User: The target is Peptidase M15, with this sequence: MRLSKNFTLKELIKSDTAVRKGINNNPNEDHIESLERLCTNILQPVRDHFGKVVSVSSGFRSGELCIAIGSSLNSQHADGQAADFEIFGVSNREVADWIVDNLNFDQCILEYHKPEEPNSGWVHCSYKNDEENRREYLRAFRDANGRTVYQKEYSKTTGPSKEDINNSLMEG

The starting design is an 80-residue minibinder: MKTELEKALEEFKEKYRQGDIEGAYFALKSYINEYEIYGGDDFPSDSDGTAKIIEILMKALNNGDFDFVLKLFEEFLKLR

What site does it occupy?

Advisor: Mainly through helix 2, it lies across target strand residues S55, E86, W122 and R142, reaching F88, Y112 and N119 in the target's loops and T17, R20 and I69 in its helices. All structures and binding outcomes here are computed predictions, not measurements.

User: The first step mutates the binder with Y25F, F26Q, Y38R and D41A. Y25 touches target F88, F26 covers target S55, E86 and F88, Y38 meets target I69, and D41 has no stable partner. What happens?

Advisor: The modelled interface deteriorates sharply, so the starting design remains the current lead. The variant cannot be placed reliably. Trading aromatic contacts for polar side chains is a plausible cause.

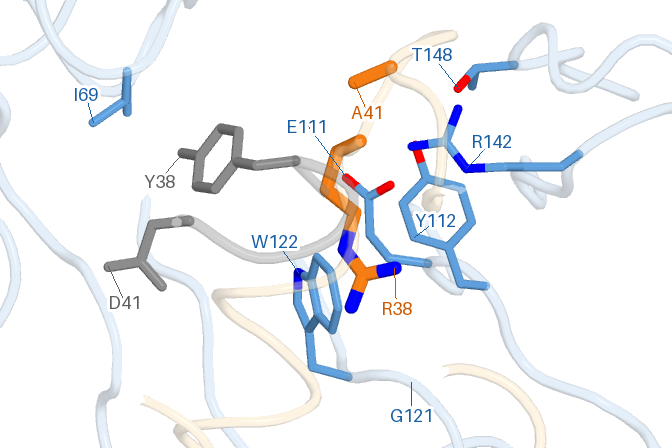
Y38R and D41A overlaid on the earlier pose near target I69, W122 and R142, with old side chains gray, new ones orange and target residues blue. Each close-up shows one of several predicted models, with close polar atoms joined by dashes; the text goes by what most predictions agree on, which may be fewer bonds.

User: What about K7F, I37K and N62I? K7 in helix 1 has no regular contact, I37 in helix 2 meets target W122 and R142, and N62 in helix 3 hydrogen-bonds to target N119.

Advisor: Together they are predicted to boost binding, and all are kept. F7 rests on target R20, while K37 adds target Y112 and a salt bridge to target E111. I62 spreads over target E117, N119 and S120, with a backbone hydrogen bond to N119. The broader packing probably outweighs binder E34's lost salt bridge to target R20.

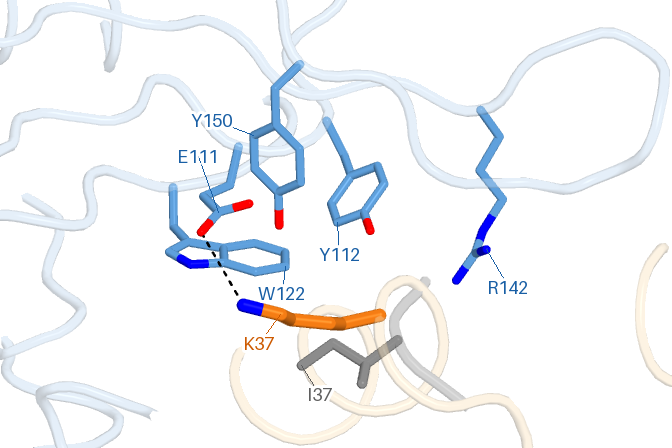
I37K with target E111, Y112, W122 and R142.

User: Next come E11N and F26Y. E11 sits near the like-charged target D16, and F26 lies on target S55, E86 and F88.

Advisor: The modelled interface deteriorates, and both are dropped. N11 has no lasting contact, while Y26 keeps the packing and hydrogen-bonds to the backbone of target F88. These contacts don't explain the decline.

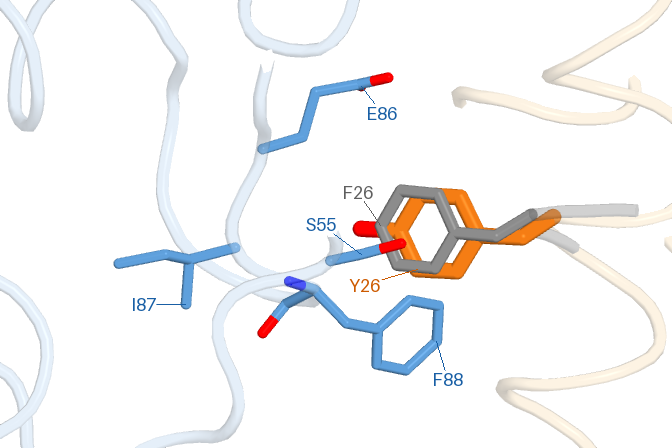
F26Y beside target S55, E86 and F88.

User: And F26Y with N33S, E34D and K59R? Besides F26's contacts, N33 hydrogen-bonds to target E86 and touches target W122, E34 grazes target T17, and K59 grazes target E117.

Advisor: This set is predicted to diminish binding greatly and is discarded. Y26 repeats its hydrogen bond, D34 stays peripheral, and R59 pairs with target E117 near the positive target K114. The shorter S33 loses the bond to target E86, which may contribute.

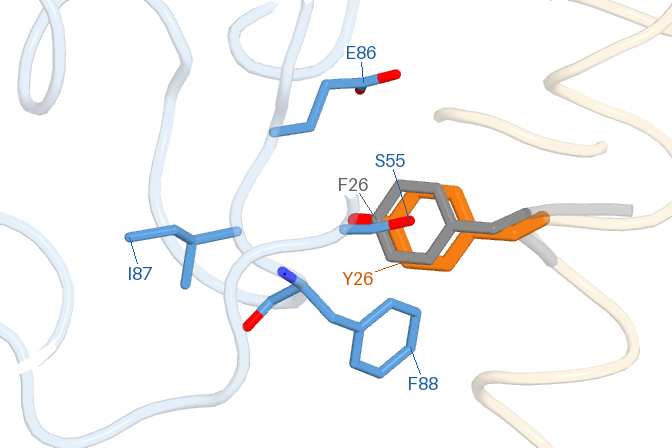
F26Y with target S55, E86, I87 and F88.

User: How do E36Q and G64L fare? E36 makes a backbone hydrogen bond with target R142, and G64, in a loop, has no steady partner.

Advisor: The modelled interface improves, and both join the current lead. Q36 keeps the backbone bond, and L64 reaches target F88. Covering more of that hydrophobic ring could help, as could removing a charge, but the effects aren't separated.

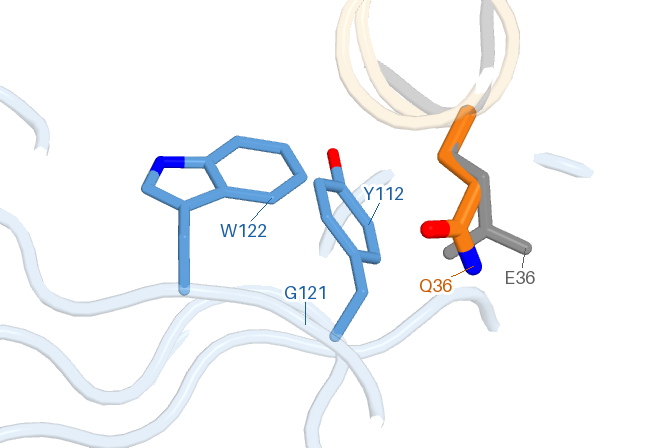
E36Q near target Y112, G121 and W122.

User: Consider E34K and I62R. E34 brushes target T17, while I62 lies along target E117, N119 and S120.

Advisor: The pair is predicted to diminish binding, so neither stays. K34 only skims target D16 and T17. R62 forms a salt bridge with target E117 but gives up the packing and backbone bond, suggesting that a close fit against this loop matters more than charge pairing.

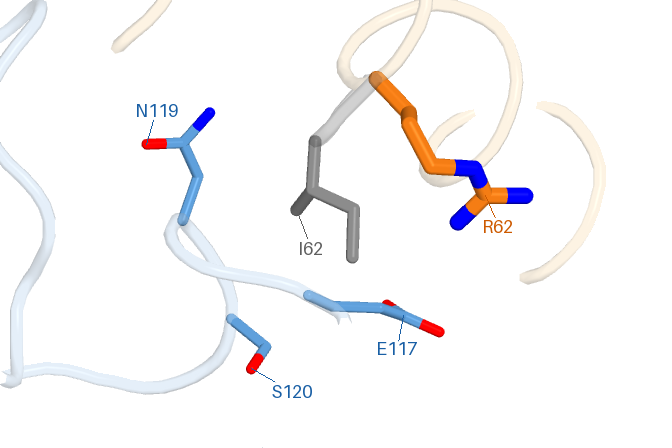
I62R beside target E117, N119 and S120.

User: What of Y25M, I62S and L64M? Y25 and L64 both touch target F88, and I62 covers the target's N119 loop.

Advisor: The modelled interface deteriorates severely, and the current lead stands. No dependable binding position emerges, perhaps because both patches are disturbed at once.

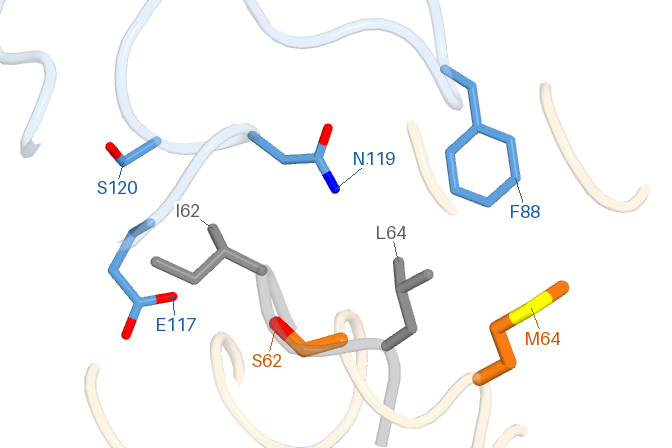
I62S and L64M with target F88, E117, N119 and S120.

User: Another step combines F7K, K29R, Y38R and E55S. F7 touches target R20, and K29 bonds to target E86 and the G121 backbone. Y38 now hydrogen-bonds to target R61 and lies on target I69, G70 and S71, while E55 grazes target K114.

Advisor: They are predicted to diminish binding steeply, and none is kept. The variant's placement is uncertain, but K7 and R38 would bring positive charges toward target R20 and R61, so repulsion is possible.

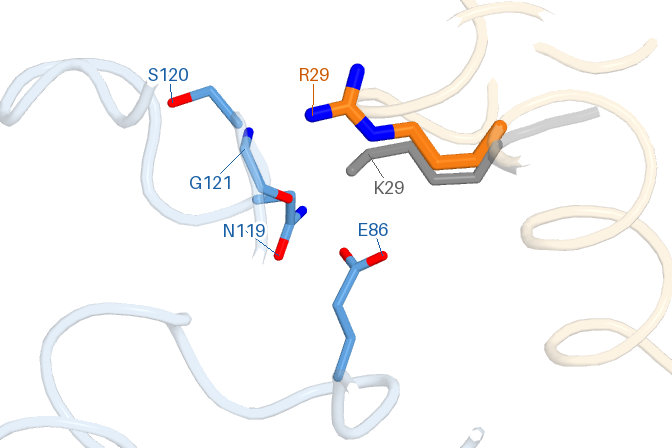
K29R overlaid on the earlier pose, with target E86, N119 and G121.

User: What about F7Q, Y25F, E34H and I62S? The old residues meet the target's R20, F88, T17 (lightly) and N119 loop, respectively.

Advisor: The modelled interface deteriorates greatly, so the set is dropped. Q7 and H34 lose contact, F25 touches target F88 and N119, and S62 no longer reaches target S120. Binder Y38 also loses target R61 and G70, and binder L64 leaves target F88. The damage seems spread across the site.

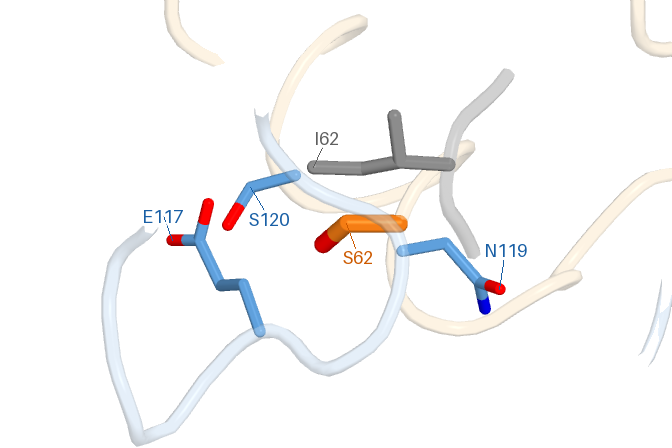
I62S near target E117, N119 and S120.

User: And Y38F with L61I? Y38 hydrogen-bonds to target R61 and covers target I69 to S71, while L61 has no regular partner.

Advisor: Predicted binding is about unchanged, and the current lead stays. F38 rests against the same residues without the hydrogen bond, and I61 gains no contact. The ring apparently matters more than its hydroxyl.

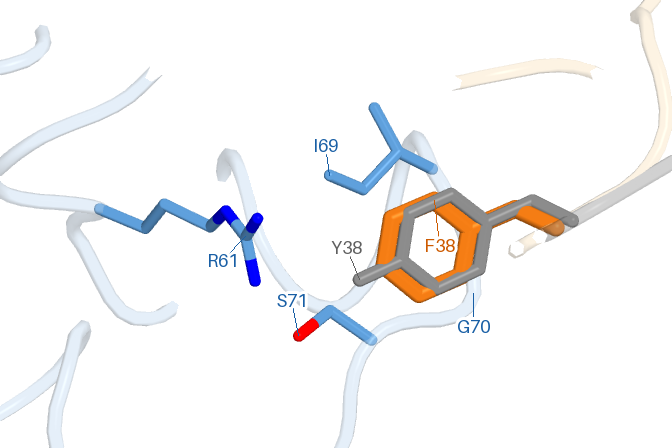
Y38F with target R61, I69, G70 and S71.

User: Next are I21M, Y25W, Q36R and E55K. I21 and Y25 touch target F88, Q36 has its backbone bond with target R142, and E55 skims target K114.

Advisor: These are predicted to diminish binding substantially and are rejected. M21 and K55 lose contact, W25 meets target F88 and N119, and R36 pairs with target E117 beside the like-charged target K114. The binder shifts, breaking K37's salt bridge and Y38's hold on target R61 and I69. Added bulk and positive charge may displace it.

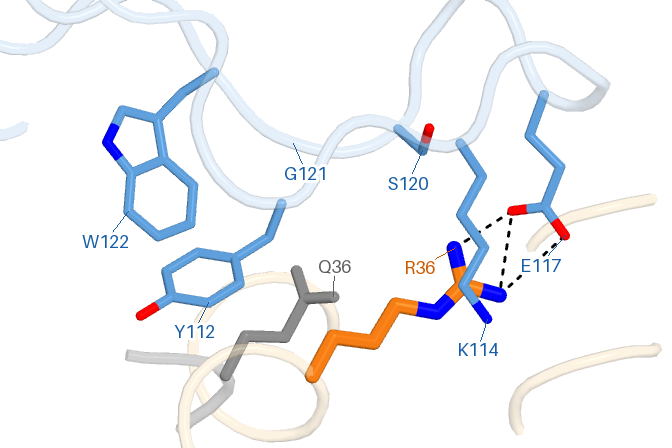
Q36R among target Y112, K114, E117 and W122.

User: What do F7L and K37E do? F7 leans on target R20, and K37 pairs with target E111 while contacting target Y112, W122 and R142.

Advisor: The modelled interface holds roughly level, and neither is adopted. L7 loses contact. E37 keeps target W122 and R142 and pairs with target R61, though near the acidic target D84. With both charges nearby, this region seems able to accept either.

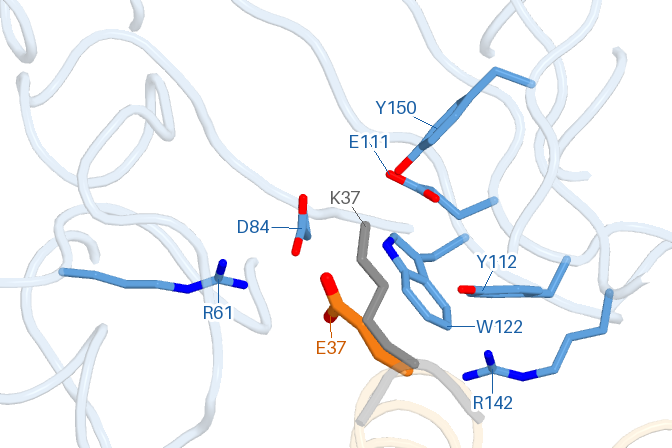
K37E with target R61, D84, E111 and W122.

User: And K37E, from those same contacts, with E4F and F26W? E4 forms a salt bridge with target R20, and F26 covers target S55, E86 and F88.

Advisor: Predicted binding hardly moves, leaving the current lead in place. F4 lies against target R20, W26 keeps the old ring's partners, and E37 again finds target R61. Binder E34 gains bonds to target T17 and R20, while binder Y38 loses target G70 and S71. Gains and losses may cancel.

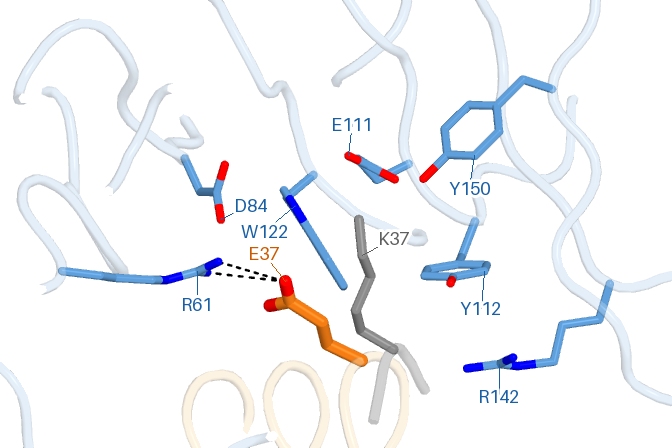
K37E near target R61, D84, Y112 and R142.

User: How about K29S, S30A and Y38A? K29 holds target E86 and G121, S30 grazes target S57, and Y38 spans target R61 and I69 to S71.

Advisor: The modelled interface deteriorates drastically, and the mutations are discarded. There is no trustworthy placement. Such short side chains probably cannot replace the lysine's salt bridge or the ring's packing.

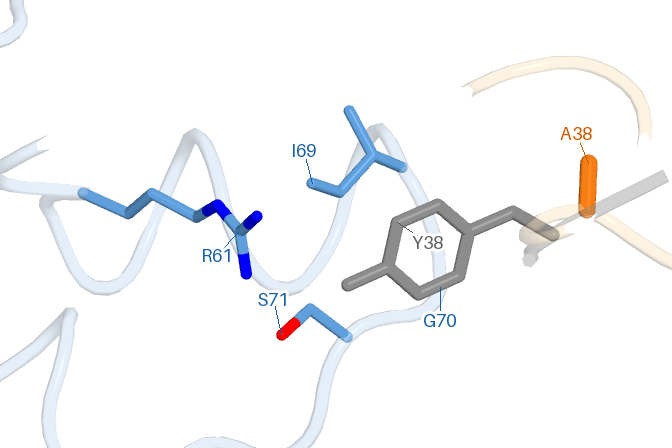
Y38A overlaid on the earlier pose, with target R61, I69, G70 and S71.

User: What follows from E4K, E34I and E55M? E4 pairs with target R20, while E34 and E55 brush target T17 and K114, respectively.

Advisor: The combination is predicted to diminish binding heavily and is not kept. Its position is unresolved. Removing acids near the target's basic residues, and putting lysine by target R20, may spoil the charge match.

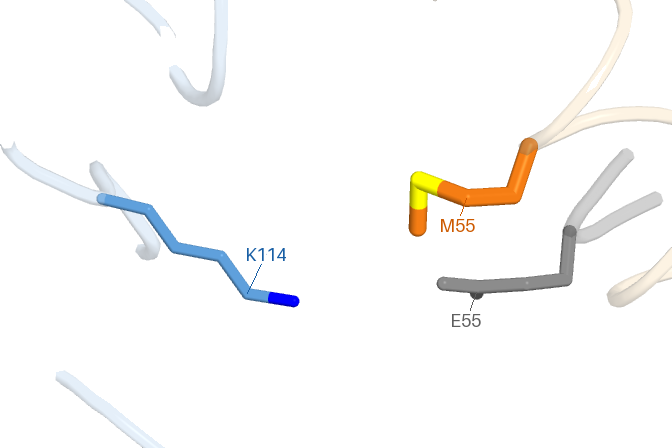
E55M overlaid on the earlier pose beside target K114.

User: Take I21F, E22L, Y25H and Y38F. I21, E22 and Y25 all touch target F88, and Y38 meets target R61 and I69 to S71.

Advisor: Here the modelled interface deteriorates sharply, so the current lead remains. F21 loses contact, L22 touches target V53 and F88, H25 stays on target F88, and F38 keeps target I69 to S71. Binder I62 loses its backbone bond to target N119. Since Y38F is tolerated earlier, the mutations around target F88 are likelier causes.

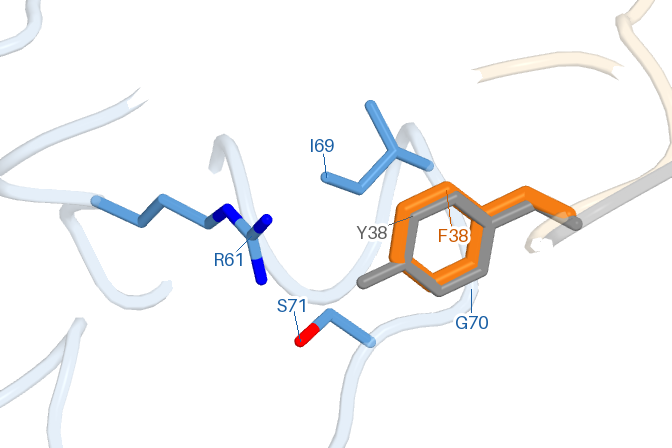
Y38F beside target R61, I69, G70 and S71.

User: What about I32L, Y38F, D41Y and M58R? Of the old residues, only Y38 steadily touches the target in the current lead, at R61 and I69 to S71.

Advisor: This step is predicted to boost binding, and all four are carried forward. L32 stays out of contact, and F38 retains the ring's partners. Y41 reaches from a loop to hydrogen-bond with target T17 and rest on target I69. R58 forms a salt bridge with target E117, despite the nearby target K114. The new contacts at 41 and 58 plausibly supply the gain, though neither is isolated.

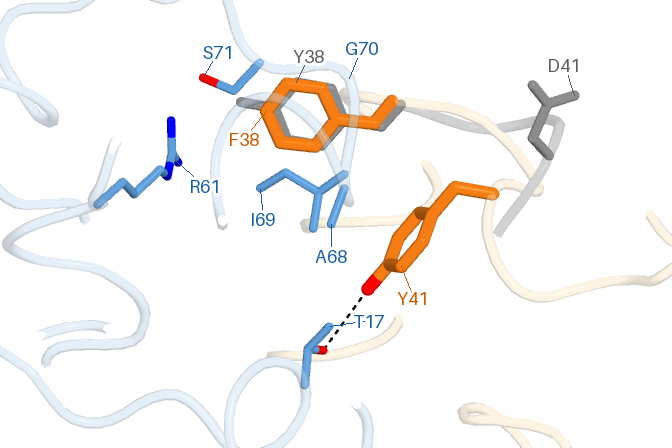
Y38F and D41Y with target T17, R61 and I69.

User: And E4D, G49E and V69I? E4 pairs with target R20, while G49 in helix 3 and V69 in helix 4 lack stable target contacts.

Advisor: The modelled interface is essentially unchanged, and none is adopted. D4 keeps the salt bridge, binder E49 and I69 make no steady contact, and binder E34 gains a hydrogen bond to target T17. The shorter acid appears sufficient.

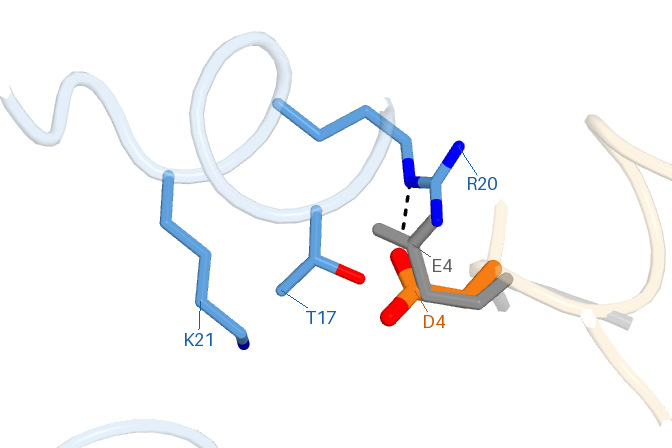
E4D near target T17, R20 and K21.

User: Which design is best overall, and what does this target want?

Advisor: The best carries K7F, I32L, E36Q, I37K, Y38F, D41Y, M58R, N62I and G64L. Its interface is confidently modelled, and its predicted binding is far better than the starting design's: MKTELEFALEEFKEKYRQGDIEGAYFALKSYLNEYQKFGGYDFPSDSDGTAKIIEILRKALINLDFDFVLKLFEEFLKLR

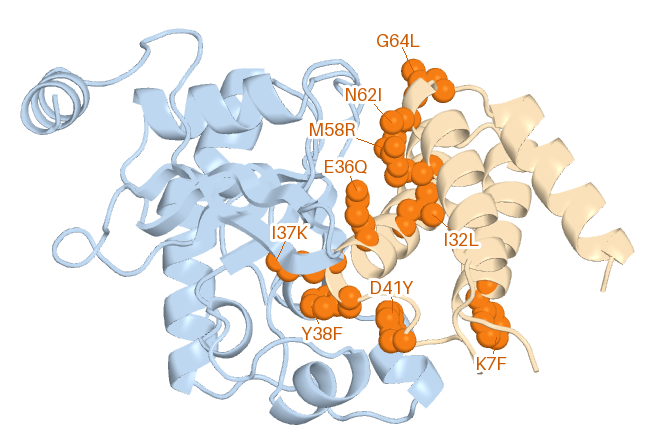
The final complex, with the target pale blue, the binder pale orange and side chains that differ from the start as orange spheres.

Because the mutations come in groups, individual roles are inferred. The predictions favor aromatic and aliphatic cover for target F88, supplied by binder Y25, F26 and L64, next to binder K29 and N33, whose polar groups reach target E86. They favor isoleucine at binder position 62 against the target's N119 loop, and phenylalanine or tyrosine at 38 against target I69 to S71. Binder Y41 and R58 extend the interface to target T17 and E117.

Some binder positions look more forgiving: 37 accepts lysine or glutamate, 26 tryptophan, 7 leucine, and 4 aspartate or phenylalanine. The predictions disfavor designs with arginine or alanine at 38, serine or arginine at 62, tyrosine at 26, or replacements for Y25, K29 or N33. Above all, they favor keeping the existing packing, since a new salt bridge or hydrogen bond often appears in a design that fares worse.